Q: What are the two sequences?

A: The target is a SEC7 domain-containing protein from Gossypium, possibly just one domain of it: MELSLIKGGSLFNRKPSKGIEFLINTKKVGNSLEEVAAFLKNNTAGLSETVIGDYLGEREEFALRVMHTYVDSFNFKSMDFGEAIRFFLRGFRLPGEHRK

The starting design is a 93-residue minibinder: SSLFKRVLLQEIDVLFEAALAGEDMEEVVNKTVSKLMKAQEADDEDEDDEEDEEEKKRKENEIFTLVNFMYYTFYKYKSKAELARNIFKDYFQ

This is the structural model for those sequences.
Amino acid sequence: MELSLIKGGSLFNRKPSKGIEFLINTKKVGNSLEEVAAFLKNNTAGLSETVIGDYLGEREEFALRVMHTYVDSFNFKSMDFGEAIRFFLRGFRLPGEHRK
Amino acid sequence: SSLFKRVLLQEIDVLFEAALAGEDMEEVVNKTVSKLMKAQEADDEDEDDEEDEEEKKRKENEIFTLVNFMYYTFYKYKSKAELARNIFKDYFQ
């Protein structure tokens, strides 16, 4: 794994928008919505699932479009559709949900 | 048992109907986020209500993420919206 990809993944886990910017600027990730969405979906750089969810839900226009592109890629077979939904939900943490 | 959970389950149905009716996504999502933030604040009434702004913003962004995801899923996949609704409700029960 290249050093830039490792550094970009680590930066993403702390500050996701900065991590994406770094990876695009170092040409490890393309700058299109589809390329960014594919990068997050394949998760080849050790990205935190929780932080992926945070990034996809940011109110910034680009991050919102990336999330929509991710949803657009869902498989239409019921097993794959349900798995795609549950995968996203596993990365999400509710603010009122504490240890039980 | 929490107010947040009860409101969330109700709002899943609200998002479902709104998406199928083609209502404006930004308006519907913001309205649901506001309801959930108020429910979360009500659940925290007896807790220390001193939070830094960063933690409060992170909680709001997480709720926004969830609501936007649910609405867009219903909107994009209308033919599977019933299945998505059942999955969301089952996951959060």

Q: Where does the binder sit?

A: Mainly its third and fourth helices cover a hydrophobic patch that includes target M67, V71, F81, I85, F88 and L89. Target D54, R59, H68 and D72 offer polar partners, and a target loop presents L94 and P95. Every structure and binding outcome here is computed, and none is measured.

Q: What do the mutations M25Q, E62R and N68T do?

A: The predicted effect is positive, and this becomes the baseline. In helix 3, binder R62 replaces a like-charge pairing with a salt bridge to target D54, and touches target F92. Binder T68 loses the hydrogen bond to target H68, while Q25 in helix 2 makes one. Charge matching plausibly helps, but no mutation is tested alone.

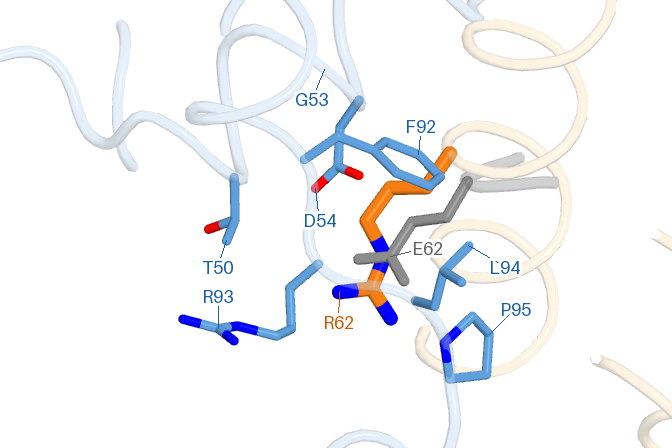
E62R near target D54 and F92, with the old side chain gray, the new one orange and target residues blue. Only one of the repeated predictions is pictured each time, with dashes for its possible hydrogen bonds; the text goes by what most predictions agree on, which may be fewer bonds.

Q: What about N61E, Y72K and K76L?

A: They are predicted to be deleterious, so the baseline stays. Binder E61 brings negative charge beside target D54 and E58, probably causing repulsion. Binder K72 forms a salt bridge with target D72 as L76 gives one up, but the tyrosine's packing on target H68 disappears.

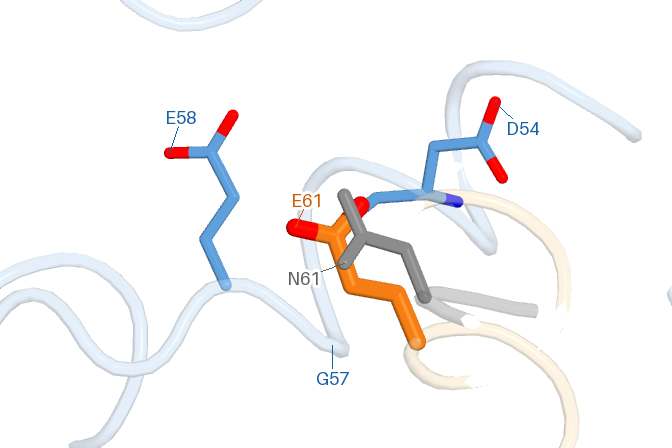
N61E beside target D54, G57 and E58.

Q: And L8Q, F88W and Y91R?

A: This design is less likely to bind, by the model, and is dropped. In helix 4, binder W88 still packs on target I85 and L89, but R91 loses the tyrosine's hydrogen bond to the L89 backbone, and binder F92 leaves L89. Binder position 8 only grazes the target either way. Extra bulk or charge may suit this hydrophobic area poorly.

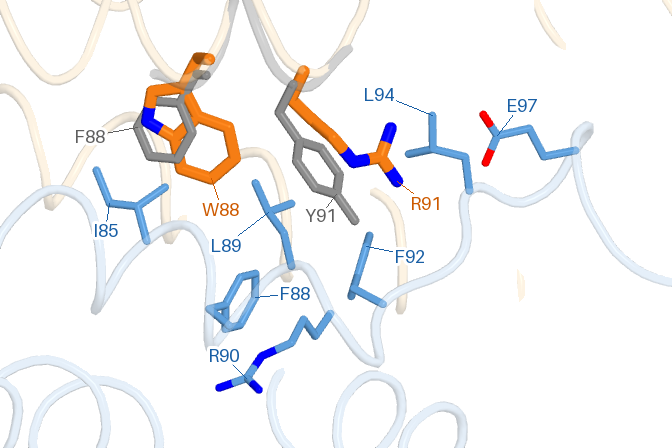
Y91R and F88W near target I85 and L89.

Q: How does D52S fare?

A: It is predicted to be neutral and is not kept. Neither side chain holds a contact with the target from this binder loop.

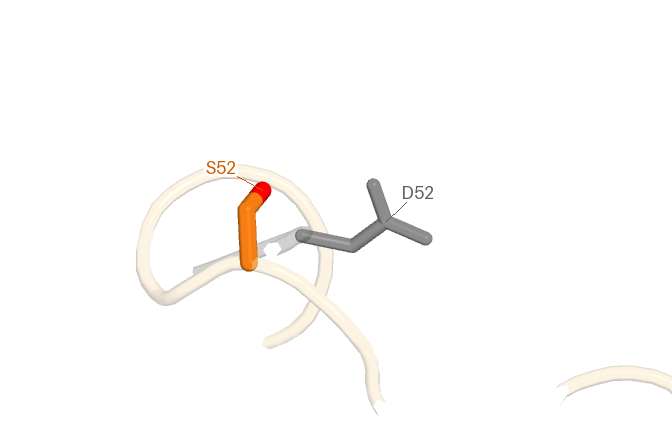
D52S, with no target residue close enough to draw.

Q: What comes of Q25P, I63L and Y77N?

A: They are predicted to be harmless, and the baseline stands. Binder P25 loses the bond to target H68, and L63 loses only faint contacts. In the loop after helix 3, N77 still touches target F81 but gives up the tyrosine's packing and backbone bonds around target V71 and D72. New packing by binder R62 and F64 may compensate.

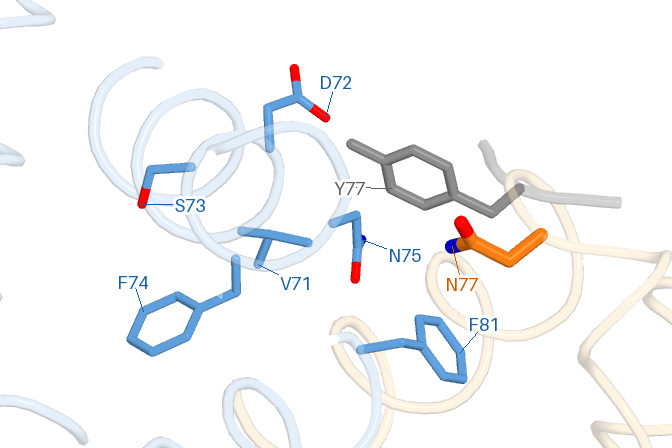
Y77N near target V71, D72, F74 and F81.

Q: What if the step is F4D, K59R and Y72L?

A: The predicted effect is negligible, so none is adopted. Binder D4 leaves target L94 and P95, and the new arginine only brushes P95. Binder L72 still packs on target H68 and V71, without the hydrogen bond to D72. Binder R58 gains a salt bridge to target D54, perhaps offsetting the losses.

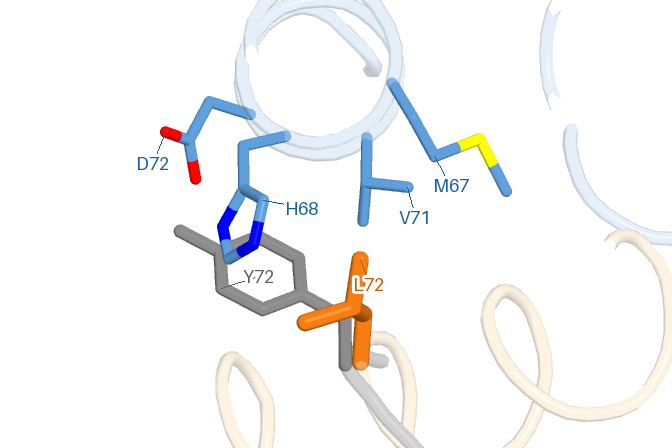
Y72L beside target H68, V71 and D72.

Q: And F4Y, V33N and K76F?

A: These are predicted to be neutral and are left behind. Binder Y4 touches target P95 but not L94, and position 33 remains peripheral. Binder F76 loses the salt bridge to target D72, while binder R58 again gains one to D54.

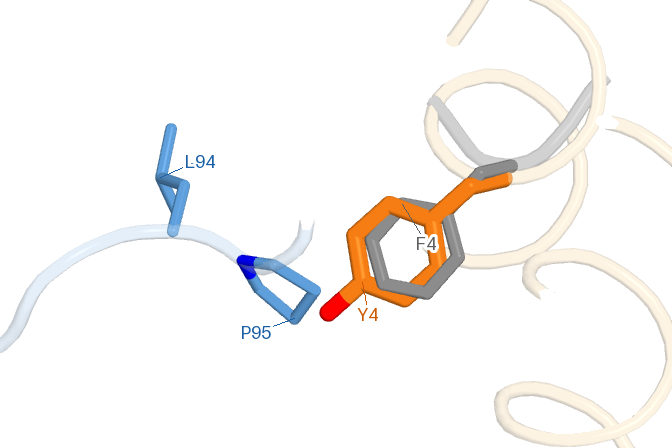
F4Y near target L94 and P95.

Q: How about E60K, T68E and Y77N?

A: The design is about as likely to bind, by the model, so the baseline holds. The salt bridge to target R59 passes from binder position 60 to E68, which may even out. Of the tyrosine's partners, binder N77 again keeps only target F81.

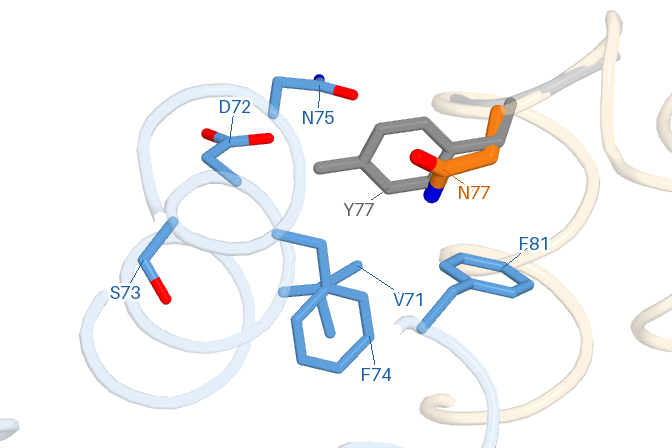
Y77N with target V71, D72, F74 and F81.

Q: What does binder F74M do?

A: It is predicted to be harmless and is not retained. This helix 3 position has no lasting target contact with either side chain.

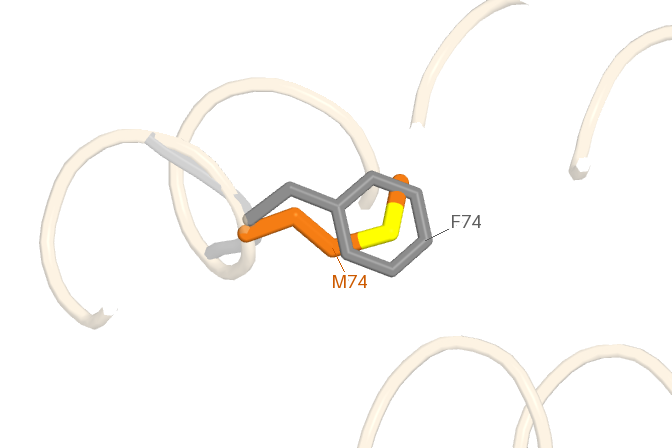
F74M, with no target residue within drawing range.

Q: What does F64V do?

A: It is predicted to be beneficial and joins the baseline. In helix 3, binder V64 keeps the packing on target G57 and gives up R59, while binder R62 leaves target F92. A smaller side chain may fit better against the glycine, though the contacts alone do not explain the gain.

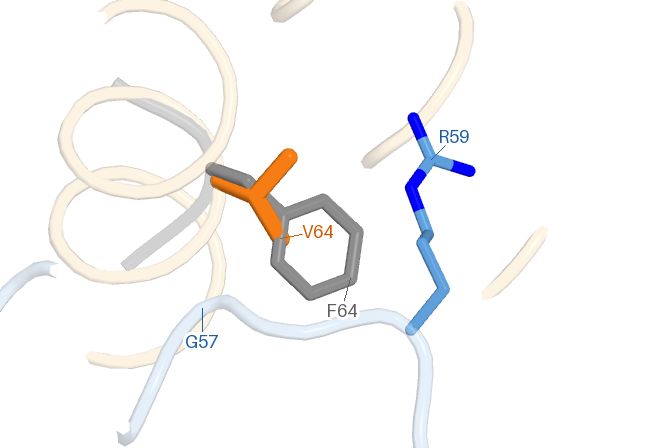
F64V beside target G57 and R59.

Q: What follows from Q25P, T68N and Y77F?

A: The predicted effect is negative, and they are discarded. Binder P25 loses its bond to target H68, and N68 makes only faint contact. Binder F77 keeps the ring packing but lacks the hydroxyl, and the bonds to the target V71 and D72 backbone vanish. Similar losses were tolerated with Y77N, so the cause is uncertain.

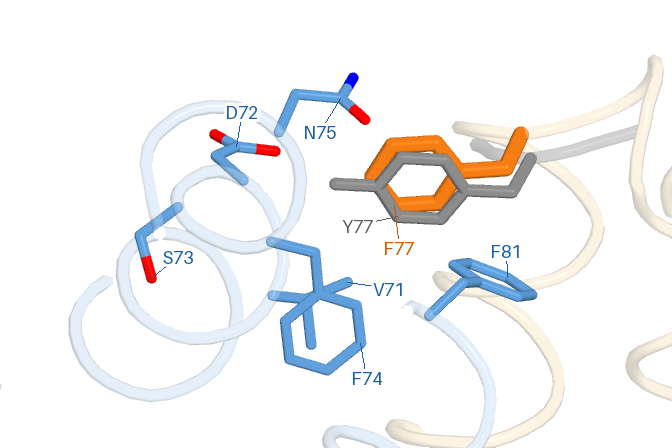
Y77F near target V71, D72, N75 and F81.

Q: And Q40W, K76N and Y77K?

A: They are predicted to be harmful, leaving the baseline unchanged. Binder W40 leaves target P95, N76 loses the salt bridge to target D72, and K77 retains only target F81. Losing both neighbors' hold around D72 together may be the problem.

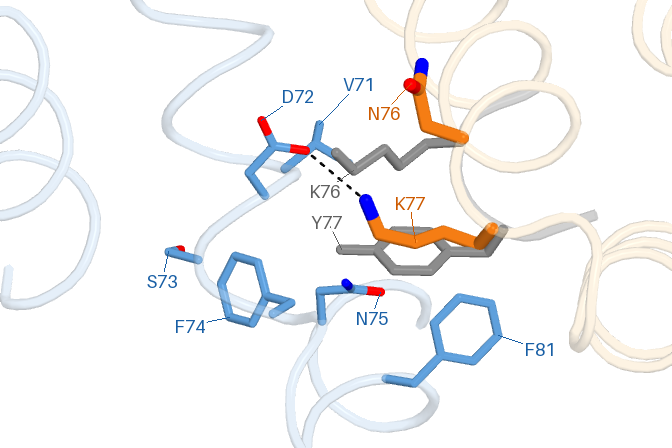
Y77K and K76N near target V71, D72 and F81.

Q: What about S2Y, F4V and Y91M?

A: The predicted effect is strongly positive, making this the new baseline. In helix 1, binder Y2 makes no steady contact and V4 largely withdraws from target L94 and P95. Binder M91 gives up the backbone bond to target L89 but packs on both R86 and L89. Binder K59, L66 and F92 also gain packing. Flexible methionine may let the surfaces settle together, although the credit cannot be divided.

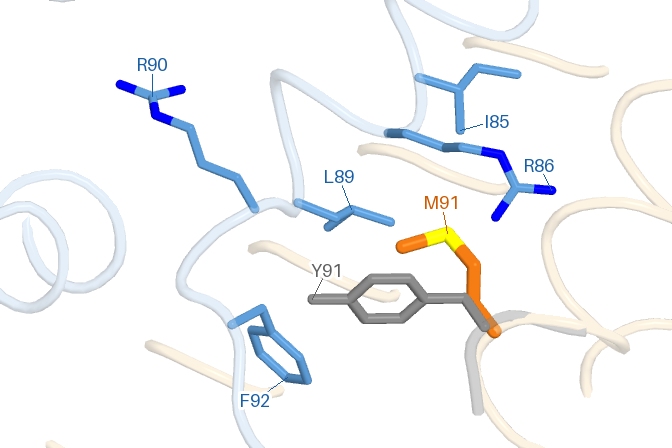
Y91M beside target R86 and L89.

Q: How do V4F, F16Y and D49E fare?

A: They are predicted to be deleterious and are set aside. Binder F4 regains target L94 and P95, but binder L8 and K59 lose their packing there. Binder positions 16 and 49 stay off the interface. The ring may displace its neighbors, though it is not tested alone.

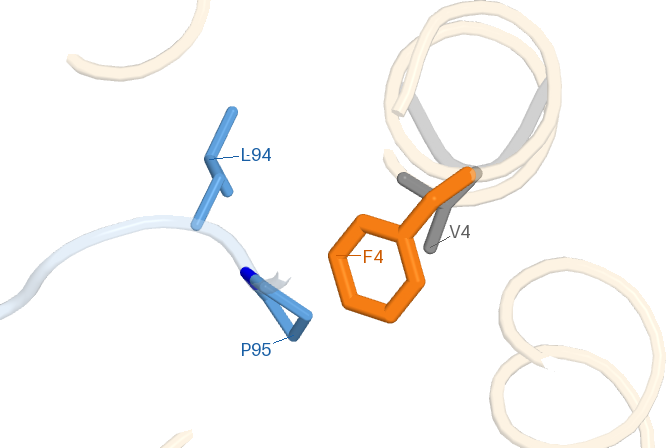
V4F near target L94 and P95.

Q: And K5R, Q40A and F69W?

A: This design is far less likely to bind, by the model, so the baseline remains. Binder R5 and A40 lose touch with the target loop. In the hydrophobic center, binder W69 reaches target Y70 but loses L89, and binder Y77 comes away from target V71. Tryptophan may be too large here.

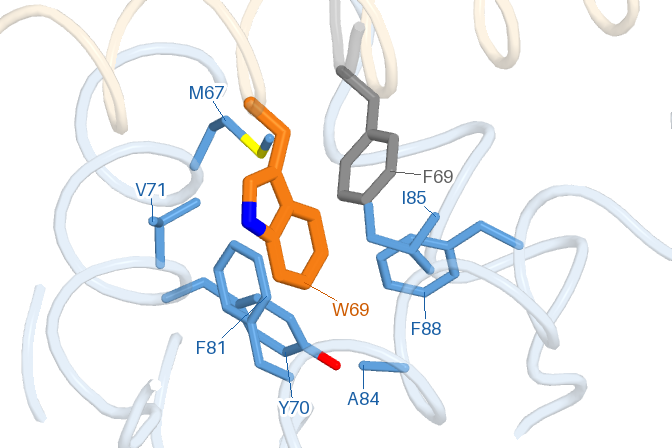
F69W among target M67, Y70, V71, I85 and F88.

Q: What happens with R58T, K59Q and K76F?

A: They are predicted to be very harmful and are not kept. Binder T58 still touches target D54, but binder R62 loses its salt bridge there. Binder Q59 leaves target P95, and F76 leaves target D72. K76F was tolerated in an earlier combination, so the other mutations, or the combined loss of positive charge, may be responsible.

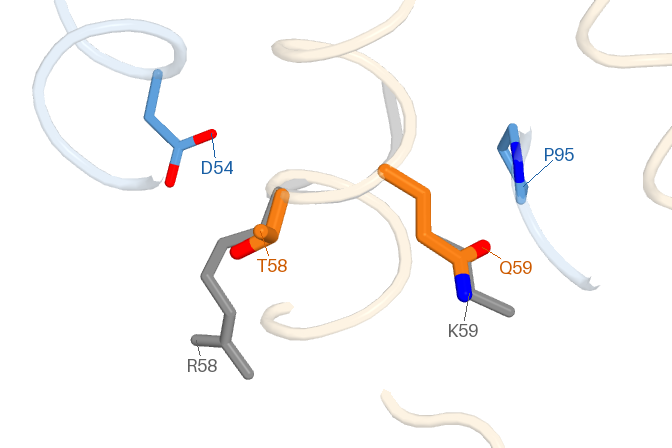
R58T and K59Q near target D54 and P95.

Q: What does F69I do?

A: Its predicted effect is strongly negative, and the baseline keeps phenylalanine. Binder I69 still packs on target M67, V71 and L89 but no longer reaches target F74, I85 or F88. Binder R58 and N61 also leave target D54. This mutation comes alone, suggesting that the ring is needed to fill the pocket.

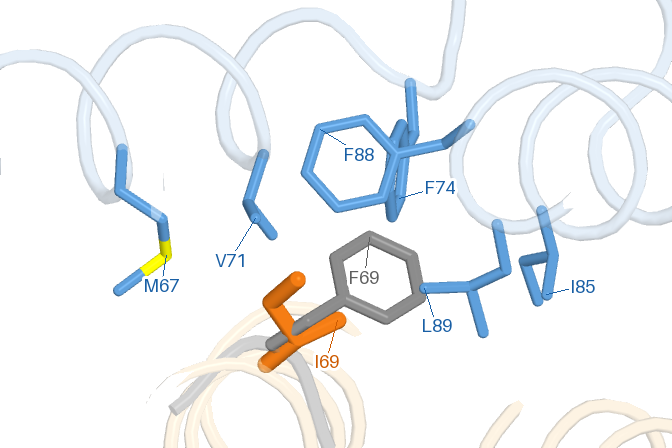
F69I among target M67, V71, F74, I85, F88 and L89.

Q: Which design is best overall?

A: The one carrying S2Y, F4V, M25Q, E62R, F64V, N68T and Y91M. It is far more likely to bind than the start, by the model, and its predicted interface is confident: SYLVKRVLLQEIDVLFEAALAGEDQEEVVNKTVSKLMKAQEADDEDEDDEEDEEEKKRKENRIVTLVTFMYYTFYKYKSKAELARNIFKDMFQ

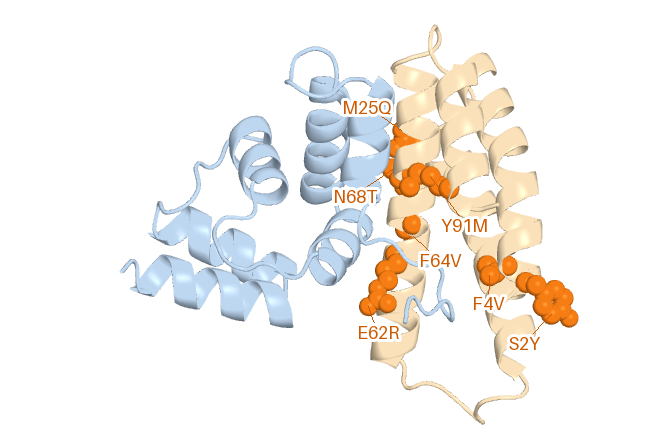
The final complex, with the target pale blue, the binder pale orange and side chains that differ from the start as orange spheres.

Q: What does this target want from a binder?

A: The predictions favor phenylalanine at binder position 69, surrounded by hydrophobic packing from binder L66, I87, F88 and M91 on target I85 and L89. They favor a small side chain at binder 64, against target G57, and perhaps at binder 4.

Around that center, they favor positive charge facing target D54, as from binder R62, and neutral N61 beside it. Binder Y72, K76 and Y77 supply packing and polar bonds around target V71 and D72, although each can be replaced in some combinations.

They disfavor isoleucine at binder 69 and, less certainly, tryptophan there, acidic residues near target D54, and the loss of several edge contacts at once.